Student: The target is a GyrI-like small molecule binding domain-containing protein from Bacillales: MNINIKVYLHSKGTNFLQSGSFPVVNSEFKKDPNWTAAIAAYEWIQQIKINFAASEDFRIDLVVYNDDNDITELVRLIKPSS

The starting minibinder is: SVTITIKEIRVLSEREVEVTLERTGEDGRKTSVTVSVTAEQVPGDPDPRIQFALDRALEIIAN

In silico complex, binder last:
């Protein structure tokens, strides 16, 4: 199944919103939908940080999935694995 | 082959514009970026502000 993720970010003095549709494993999403979405969002944000290149003022302002499920705090709690 | 299209250019006021681009990846996955640019960032007329927003949106979404 697919979920829509919106990330509201700040970097290089600019506020921006990225939106995308992401496939998720149906059984994982049914067990813990917010966590499943938060992992997908975190991984996407890490890509965005790499692609937009090193910004000291990078900030996550809001992360939602399927229009109004706010997972911002969950995403902020996820730690890099190294 | 990746495609990038302009979805929308909105002049919200004399002080703010929004530009939305859509990217379709090689696997058909679609993402979009919306960049808002204010007169504080790019003062003066809206035209240079729209161009700044387009350039920033391309920078973000091209990768």
């Amino acid at each position: 199944m697919n979920i829509n993720i919106k990330v509201y970010l700040h970097s290089k003095g600019t506020n921006f919103l990225q939106s995308g549709s992401f496939p998720v494993v149906n059984s994982e999403f049914k067990k813990d939908p917010n966590w499943t979405a938060a992992i997908a969002a975190y991984e996407w944000i890490q890509q965005i940080k790499i692609n937009f290149a090193a910004s000291e003022d990078f900030r996550i302002d809001l992360v939602v999935y399927n229009d109004d499920n706010d997972i911002t705090e969950l995403v902020r709690l996820i730690k890099p694995s190294s | 082959s990746v495609t990038i299209t302009i979805k929308e250019i909105r002049v919200l006021s004399e002080r703010e514009v929004e530009v939305t681009l859509e990217r379709t990846g090689e696997d058909g996955r679609k993402t979009s970026v919306t960049v808002s640019v204010t007169a504080e960032q790019v003062p003066g007329d809206p035209d240079p502000r729209i161009q700044f927003a387009l350039d920033r949106a391309l920078e973000i979404i091209a990768n």

Tutor: Every structure and effect on binding here comes from computation, not experiment.

Student: Binder Val33 and Ile60 both pack against target Phe16 and Gln18, and Ile60 also reaches target Phe52. Is Val33Phe+Ile60Ser better, worse or the same for binding?

Tutor: Far worse, by prediction, with no reliable bound arrangement. Phenylalanine may crowd the strand while serine strips nonpolar contact from the helix, but their effects can't be separated. The starting design remains the current lead.

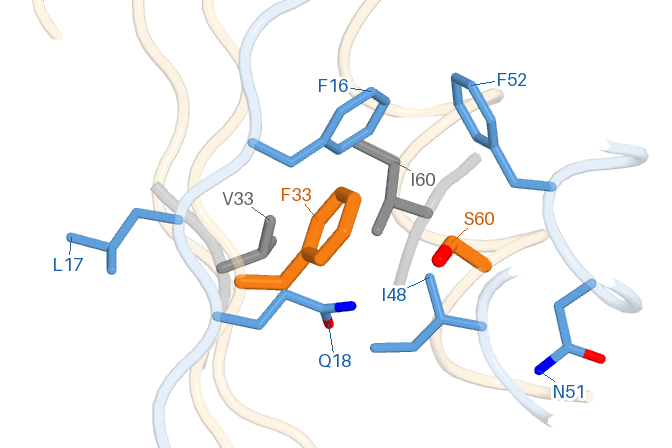
Ile60Ser and Val33Phe beside target Phe16, Gln18 and Phe52, with old side chains gray, new ones orange and target residues blue. Throughout, dashed lines are the polar contacts of just the one model drawn; the text follows the consensus of the predictions, so the two can differ.

Student: Binder Ser32 makes a backbone hydrogen bond with target Ser19, and binder Ser36 grazes target Asn15. Suppose I claim Ser32Thr+Ser36Phe binds better. Do you agree?

Tutor: I agree, it is predicted to, and it becomes the current lead. Thr32 keeps its bond. Phe36 pairs its backbone with target Asn15 and lies against Asn15, Phe16 and Leu17, while binder Arg56 gains contact with target Phe52. The ring probably covers nonpolar surface and helps extend the pairing between the two proteins' strands.

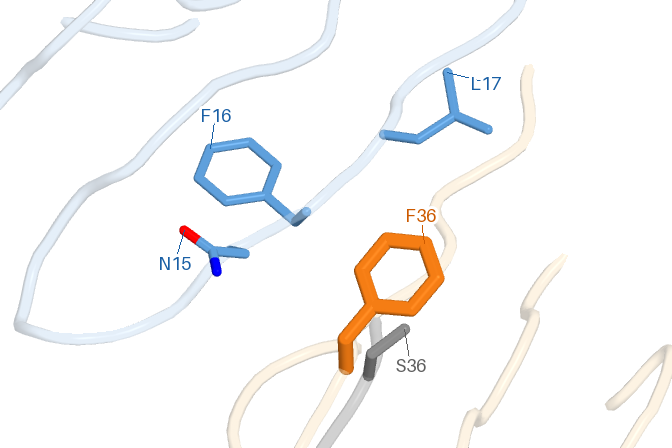
Ser36Phe beside target Asn15, Phe16 and Leu17.

Student: Binder Arg29 hydrogen-bonds to the backbone of target Ser21 and rests on Phe22; binder Val33 meets target Phe16 and Gln18. Would Arg29Tyr+Val33Ser raise or lower binding?

Tutor: Lower it sharply, the prediction says, and no convincing complex emerges. Valine suits both a strand and a nonpolar neighbor, so losing it is a plausible cause, though tyrosine may contribute.

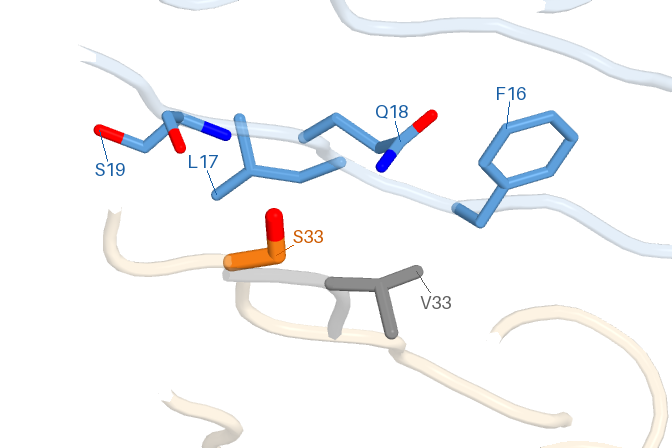
Val33Ser, overlaid on the earlier design's pose, beside target Phe16, Leu17, Gln18 and Ser19.

Student: Binder Thr32 pairs with target Ser19, and the binder's own Phe52 brushes target Thr14. Does Thr32Gln+Phe52Val make the association less stable?

Tutor: Yes, much less stable, as modelled. Gln32 keeps the pairing, but Val52 has no persistent target contact, and binder Phe36 loses its packing on target Asn15, Phe16 and Leu17. Perhaps the large ring on the binder's helix supports that region indirectly.

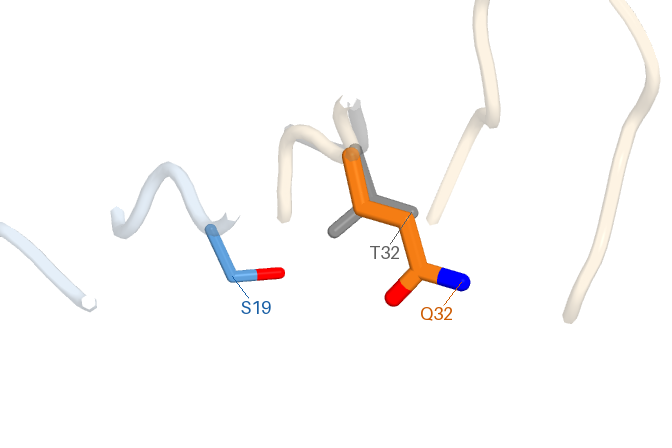
Thr32Gln beside target Ser19.

Student: Binder Arg29 touches target Ser21 and Phe22, while binder Glu59 forms a salt bridge with target Lys12 and leans on target Phe52. Should I expect Arg29Phe+Glu59Arg to boost binding?

Tutor: No, expect a steep decline. Phe29 lies against the same residues without the hydrogen bond. Arg59 loses the salt bridge and only skims target Phe52, which binder Arg56 also stops packing against. Placing a positive charge near a lysine is probably costly.

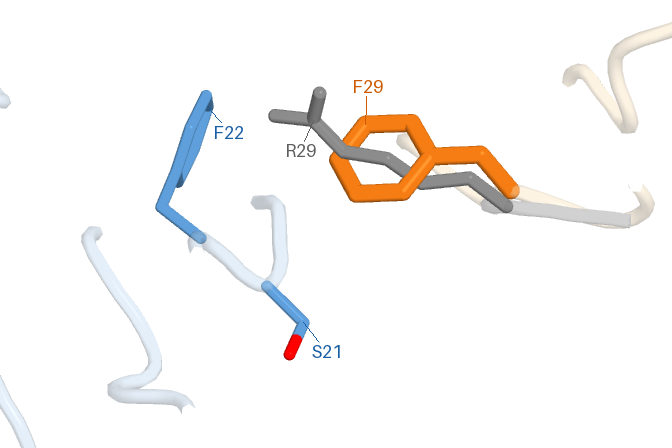
Arg29Phe beside target Ser21 and Phe22.

Student: Binder Leu12 sits in a loop without lasting target contact, and binder Arg29 still meets target Ser21 and Phe22. Does Leu12Pro+Arg29Gln improve or worsen binding?

Tutor: It improves predicted binding, making this mutant the current lead. Gln29 keeps the hydrogen bond to target Ser21 but gives up the packing on Phe22. Proline might stiffen the loop; the contacts themselves don't explain the gain.

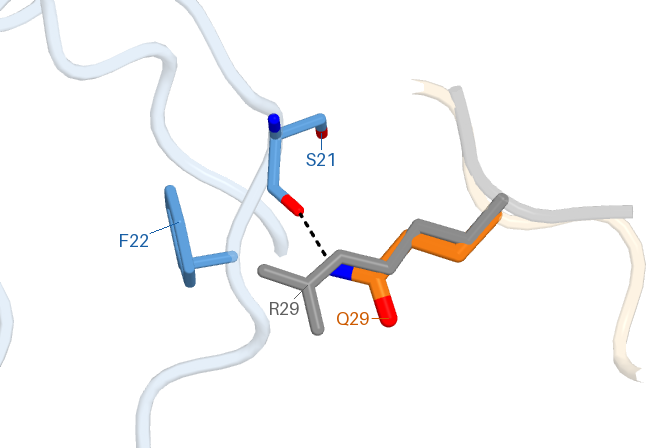
Arg29Gln beside target Ser21 and Phe22.

Student: Binder Lys30 lightly touches target Ser19, Gly20 and Ser21, and binder Thr32 pairs with that Ser19. Is Lys30Arg+Thr32Val better, worse or the same?

Tutor: Worse, as computed. Both positions keep their contacts, and binder Asn63 even gains a hydrogen bond to the backbone of target Asn51, so the contacts offer no clear reason.

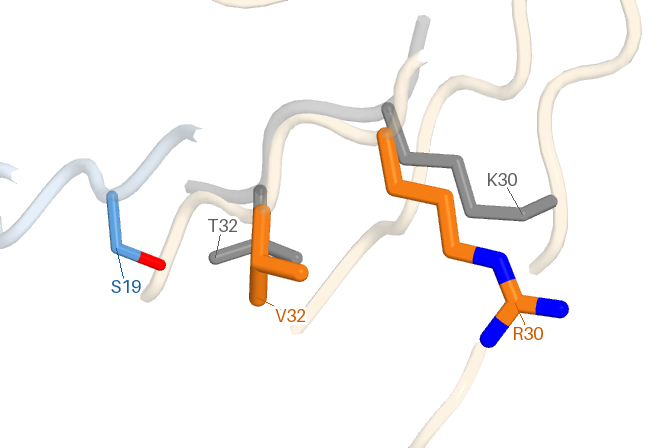
Thr32Val and Lys30Arg beside target Ser19.

Student: Binder Lys30 skims target Ser19 through Ser21, and binder Phe36 covers target Asn15 through Leu17. My claim is that Lys30Arg+Phe36Gln beats the current lead. Agree or disagree?

Tutor: Disagree; it is predicted to bind far worse. Arg30 stays peripheral. Gln36 retains the backbone bond to target Asn15 but loses the packing, which suggests that pairing alone can't replace the ring.

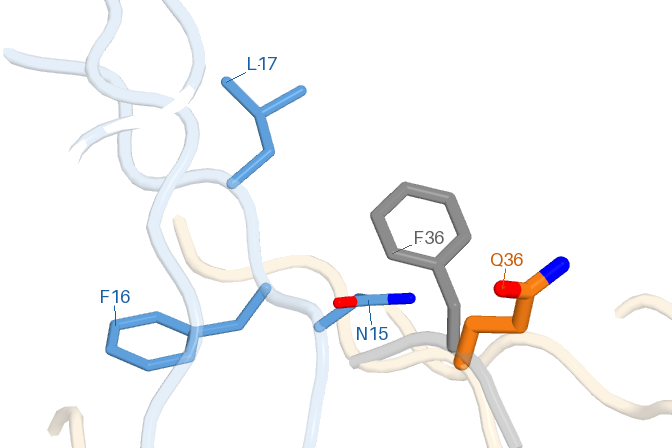
Phe36Gln beside target Asn15, Phe16 and Leu17.

Student: In the binder, Thr24 has no regular target contact, Thr32 pairs with target Ser19, Ile60 meets target Phe16, Gln18 and Phe52, and Asn63 grazes target Asn51. Would Thr24Val+Thr32Tyr+Ile60Val+Asn63Asp raise or lower binding?

Tutor: Raise it, by prediction, and all four substitutions enter the current lead. Tyr32 keeps the pairing, Val60 retains target Phe16 and Phe52, and neither Val24 nor Asp63 holds a target contact. Binder Val35 replaces Val33 against target Phe16, while binder Arg56 and Glu59 stop packing on target Phe52. The patch may settle into a better fit, but no single substitution can take the credit.

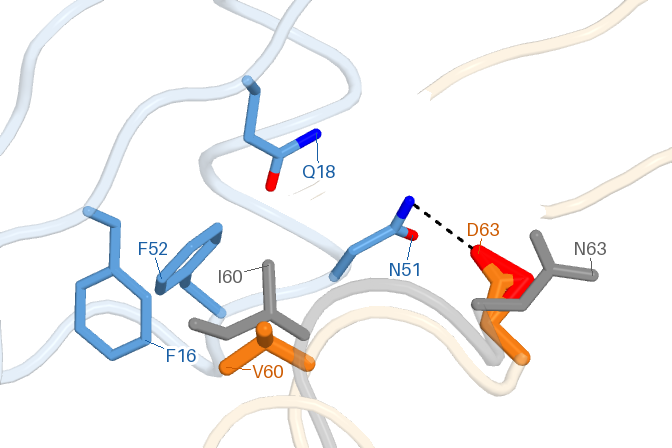
Ile60Val and Asn63Asp beside target Phe16, Gln18, Asn51 and Phe52.

Student: Binder Val33 now rests on target Gln18, and binder Phe36 on target Asn15 through Leu17. Does Val33Pro+Phe36Trp destabilize the association?

Tutor: Yes, severely in the prediction, which finds no dependable binding position. Proline lacks a backbone amide hydrogen and tends to distort strands, so it may disrupt this one. That leaves tryptophan's own effect unknown.

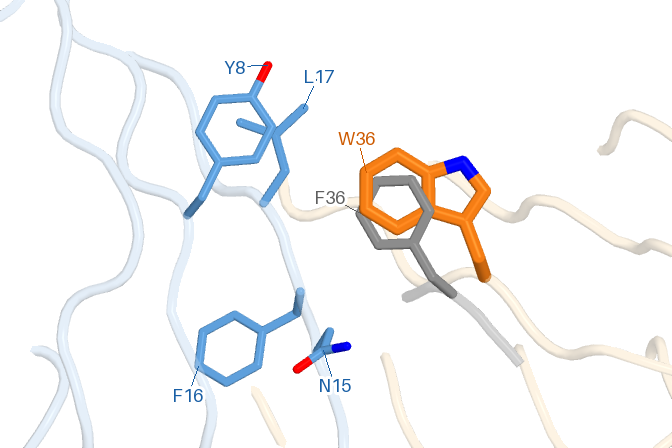
Phe36Trp beside target Tyr8, Asn15, Phe16 and Leu17.

Student: Binder Gln41 hydrogen-bonds to target Thr14 and the Gly13 backbone, next to the stretch that binder Phe36 covers. Should I expect a boost from Phe36Asn+Gln41Met?

Tutor: No, expect a large decline. Asn36 hardly reaches target Asn15, and Met41 touches Thr14 without either hydrogen bond. Binder Gln29 and Arg56 gain packing on target Phe22 and Phe16 respectively, apparently too little to compensate.

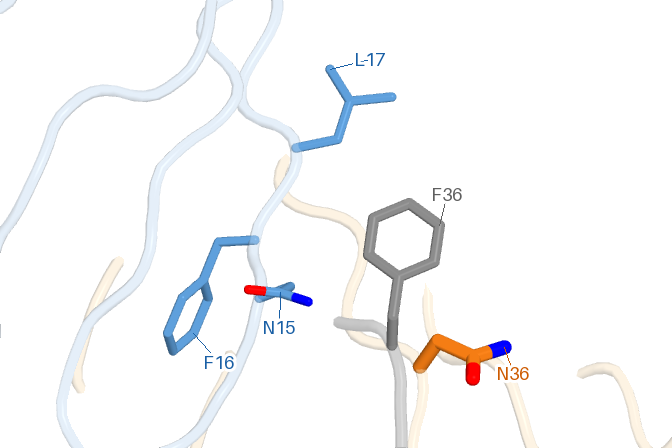
Phe36Asn beside target Asn15, Phe16 and Leu17.

Student: With binder Phe36 on target Asn15 through Leu17, and binder Phe52 just reaching target Thr14, does Phe36Met+Phe52Tyr improve or worsen binding?

Tutor: It greatly worsens modelled binding. Met36 loses both pairing and packing, while Tyr52 remains marginal. Binder Arg56 adds contacts with target Ser11 and Phe16. Being nonpolar may not suffice at position 36, where a flat ring seems to fit better than a flexible chain.

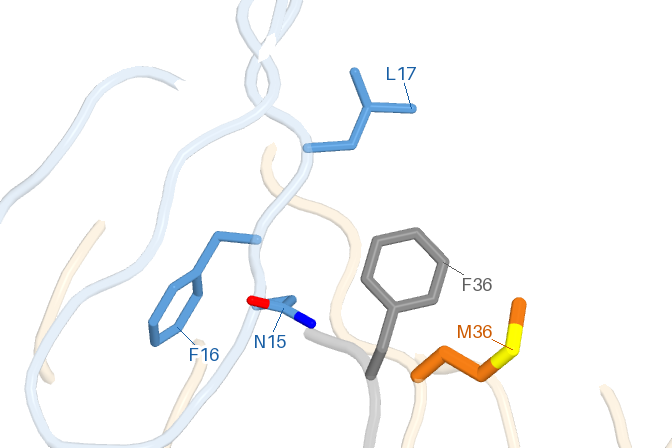
Phe36Met beside target Asn15, Phe16 and Leu17.

Student: Binder Tyr32 and Phe36 pair with target Ser19 and Asn15 respectively. Is Tyr32Ser+Phe36Ser better than the current lead, worse or the same?

Tutor: Far worse, as computed. Ser32 stays paired, but Ser36 merely brushes target Thr14 and Asn15, and binder Arg56 loses its hydrogen bonds. Gains elsewhere, including a backbone bond between binder Lys30 and target Ser21, apparently can't offset loosening the strand's other end.

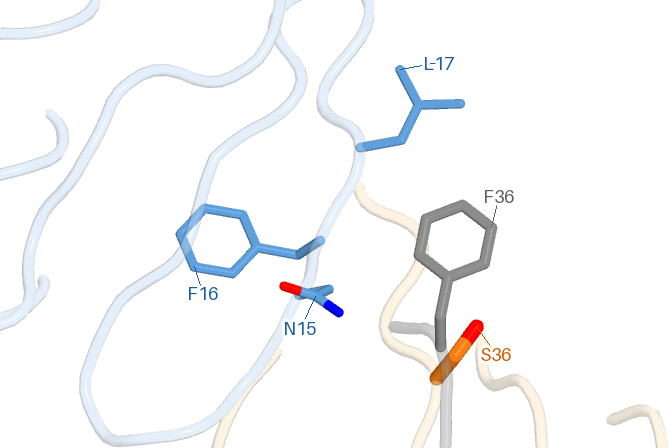
Phe36Ser beside target Asn15, Phe16 and Leu17.

Student: Binder Tyr32, Val33 and Val35 meet target Ser19, Gln18 and Phe16 respectively, and binder Val60 meets target Phe16 and Phe52. Would you agree that Tyr32Gln+Val33Ser+Val35Ile+Val60Met binds better?

Tutor: I disagree; predicted binding is far worse, with no trustworthy complex to inspect. Serine may weaken the strand, and the larger side chains may crowd target Phe16, but the cause is unresolved.

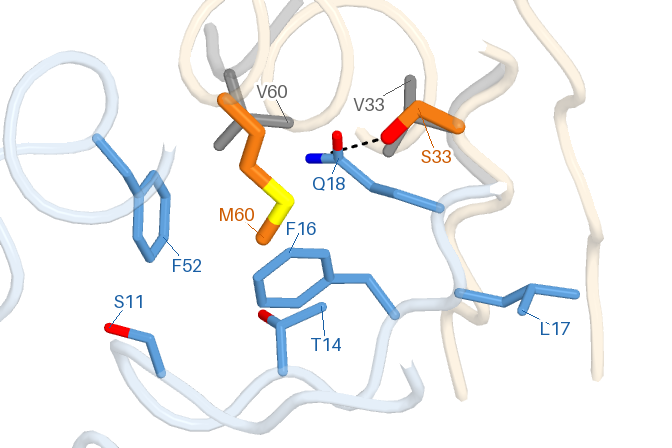
Val60Met and Val33Ser beside target Phe16, Gln18 and Phe52.

Student: Binder Arg56 hydrogen-bonds to target Thr14 and the Lys12 backbone, and binder Phe52 grazes that threonine. Would Phe52Ile+Arg56Ile raise or lower binding?

Tutor: A large drop is expected. Ile52 makes no sustained target contact, and Ile56 lies against target Thr14 and Phe52. Binder Glu59 and Val60 gain packing too, but isoleucine's side chain can't donate hydrogen bonds, which this polar target loop probably needs.

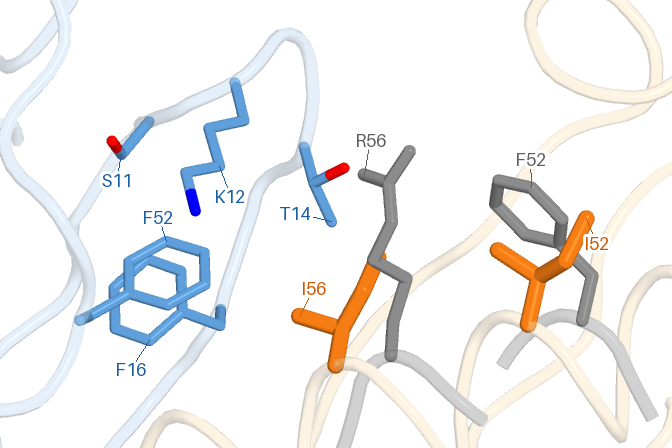
Arg56Ile and Phe52Ile beside target Lys12, Thr14, Phe16 and Phe52.

Student: Binder Val35 sits against target Phe16, while binder Asp63 has no settled target partner. Does Val35Leu+Asp63Arg make the association less stable?

Tutor: Yes, computed stability falls steeply. Yet Leu35 reaches target Thr14 as well as Phe16, Arg63 rests on target Asn51, and binder Val33 and Glu59 regain packing. The contacts don't account for the loss, though leucine generally favors strands less than valine does.

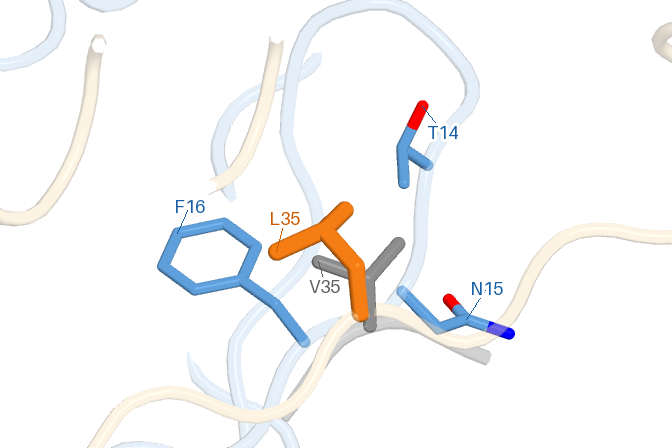
Val35Leu beside target Thr14, Asn15 and Phe16.

Student: Which design is best overall?

Tutor: The one carrying Leu12Pro+Thr24Val+Arg29Gln+Ser32Tyr+Ser36Phe+Ile60Val+Asn63Asp. It has a confidently modelled interface and is predicted to bind far better than the start: SVTITIKEIRVPSEREVEVTLERVGEDGQKTYVTVFVTAEQVPGDPDPRIQFALDRALEVIAD

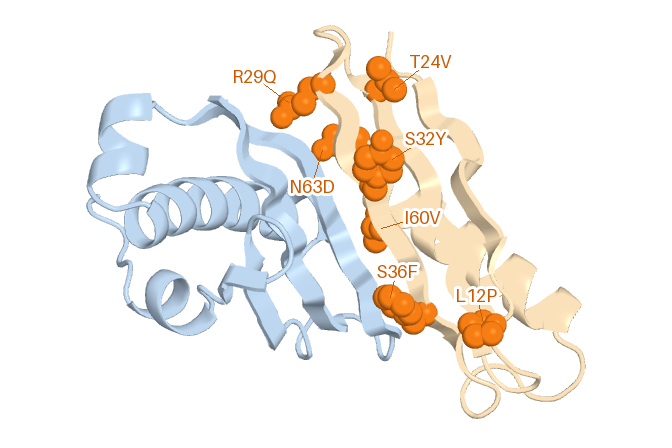
The final complex, with the target pale blue, the binder pale orange and side chains that differ from the start as orange spheres.

Student: What does this target want from a binder?

Tutor: The predictions favor a strand whose positions 32, 34 and 36 pair through the backbone with target Ser19, Leu17 and Asn15. Position 32 keeps that bond with various side chains, whereas 36 does best with phenylalanine covering target Asn15 through Leu17. Compact residues fill in nearby: binder Thr31 against target Trp44, Val33 against target Gln18, Val35 against target Phe16, and Val60 against target Phe16 and Phe52. Hydrogen-bonding side chains, binder Gln41 and Arg56, hold target Lys12 through Thr14.

They argue against replacing binder Phe36, Val33 or Phe52, making positions 41 or 56 nonpolar, or putting a positive charge at 59 near target Lys12. These are inferences, since every mutant combines substitutions, and extra contacts alone don't guarantee better predicted binding.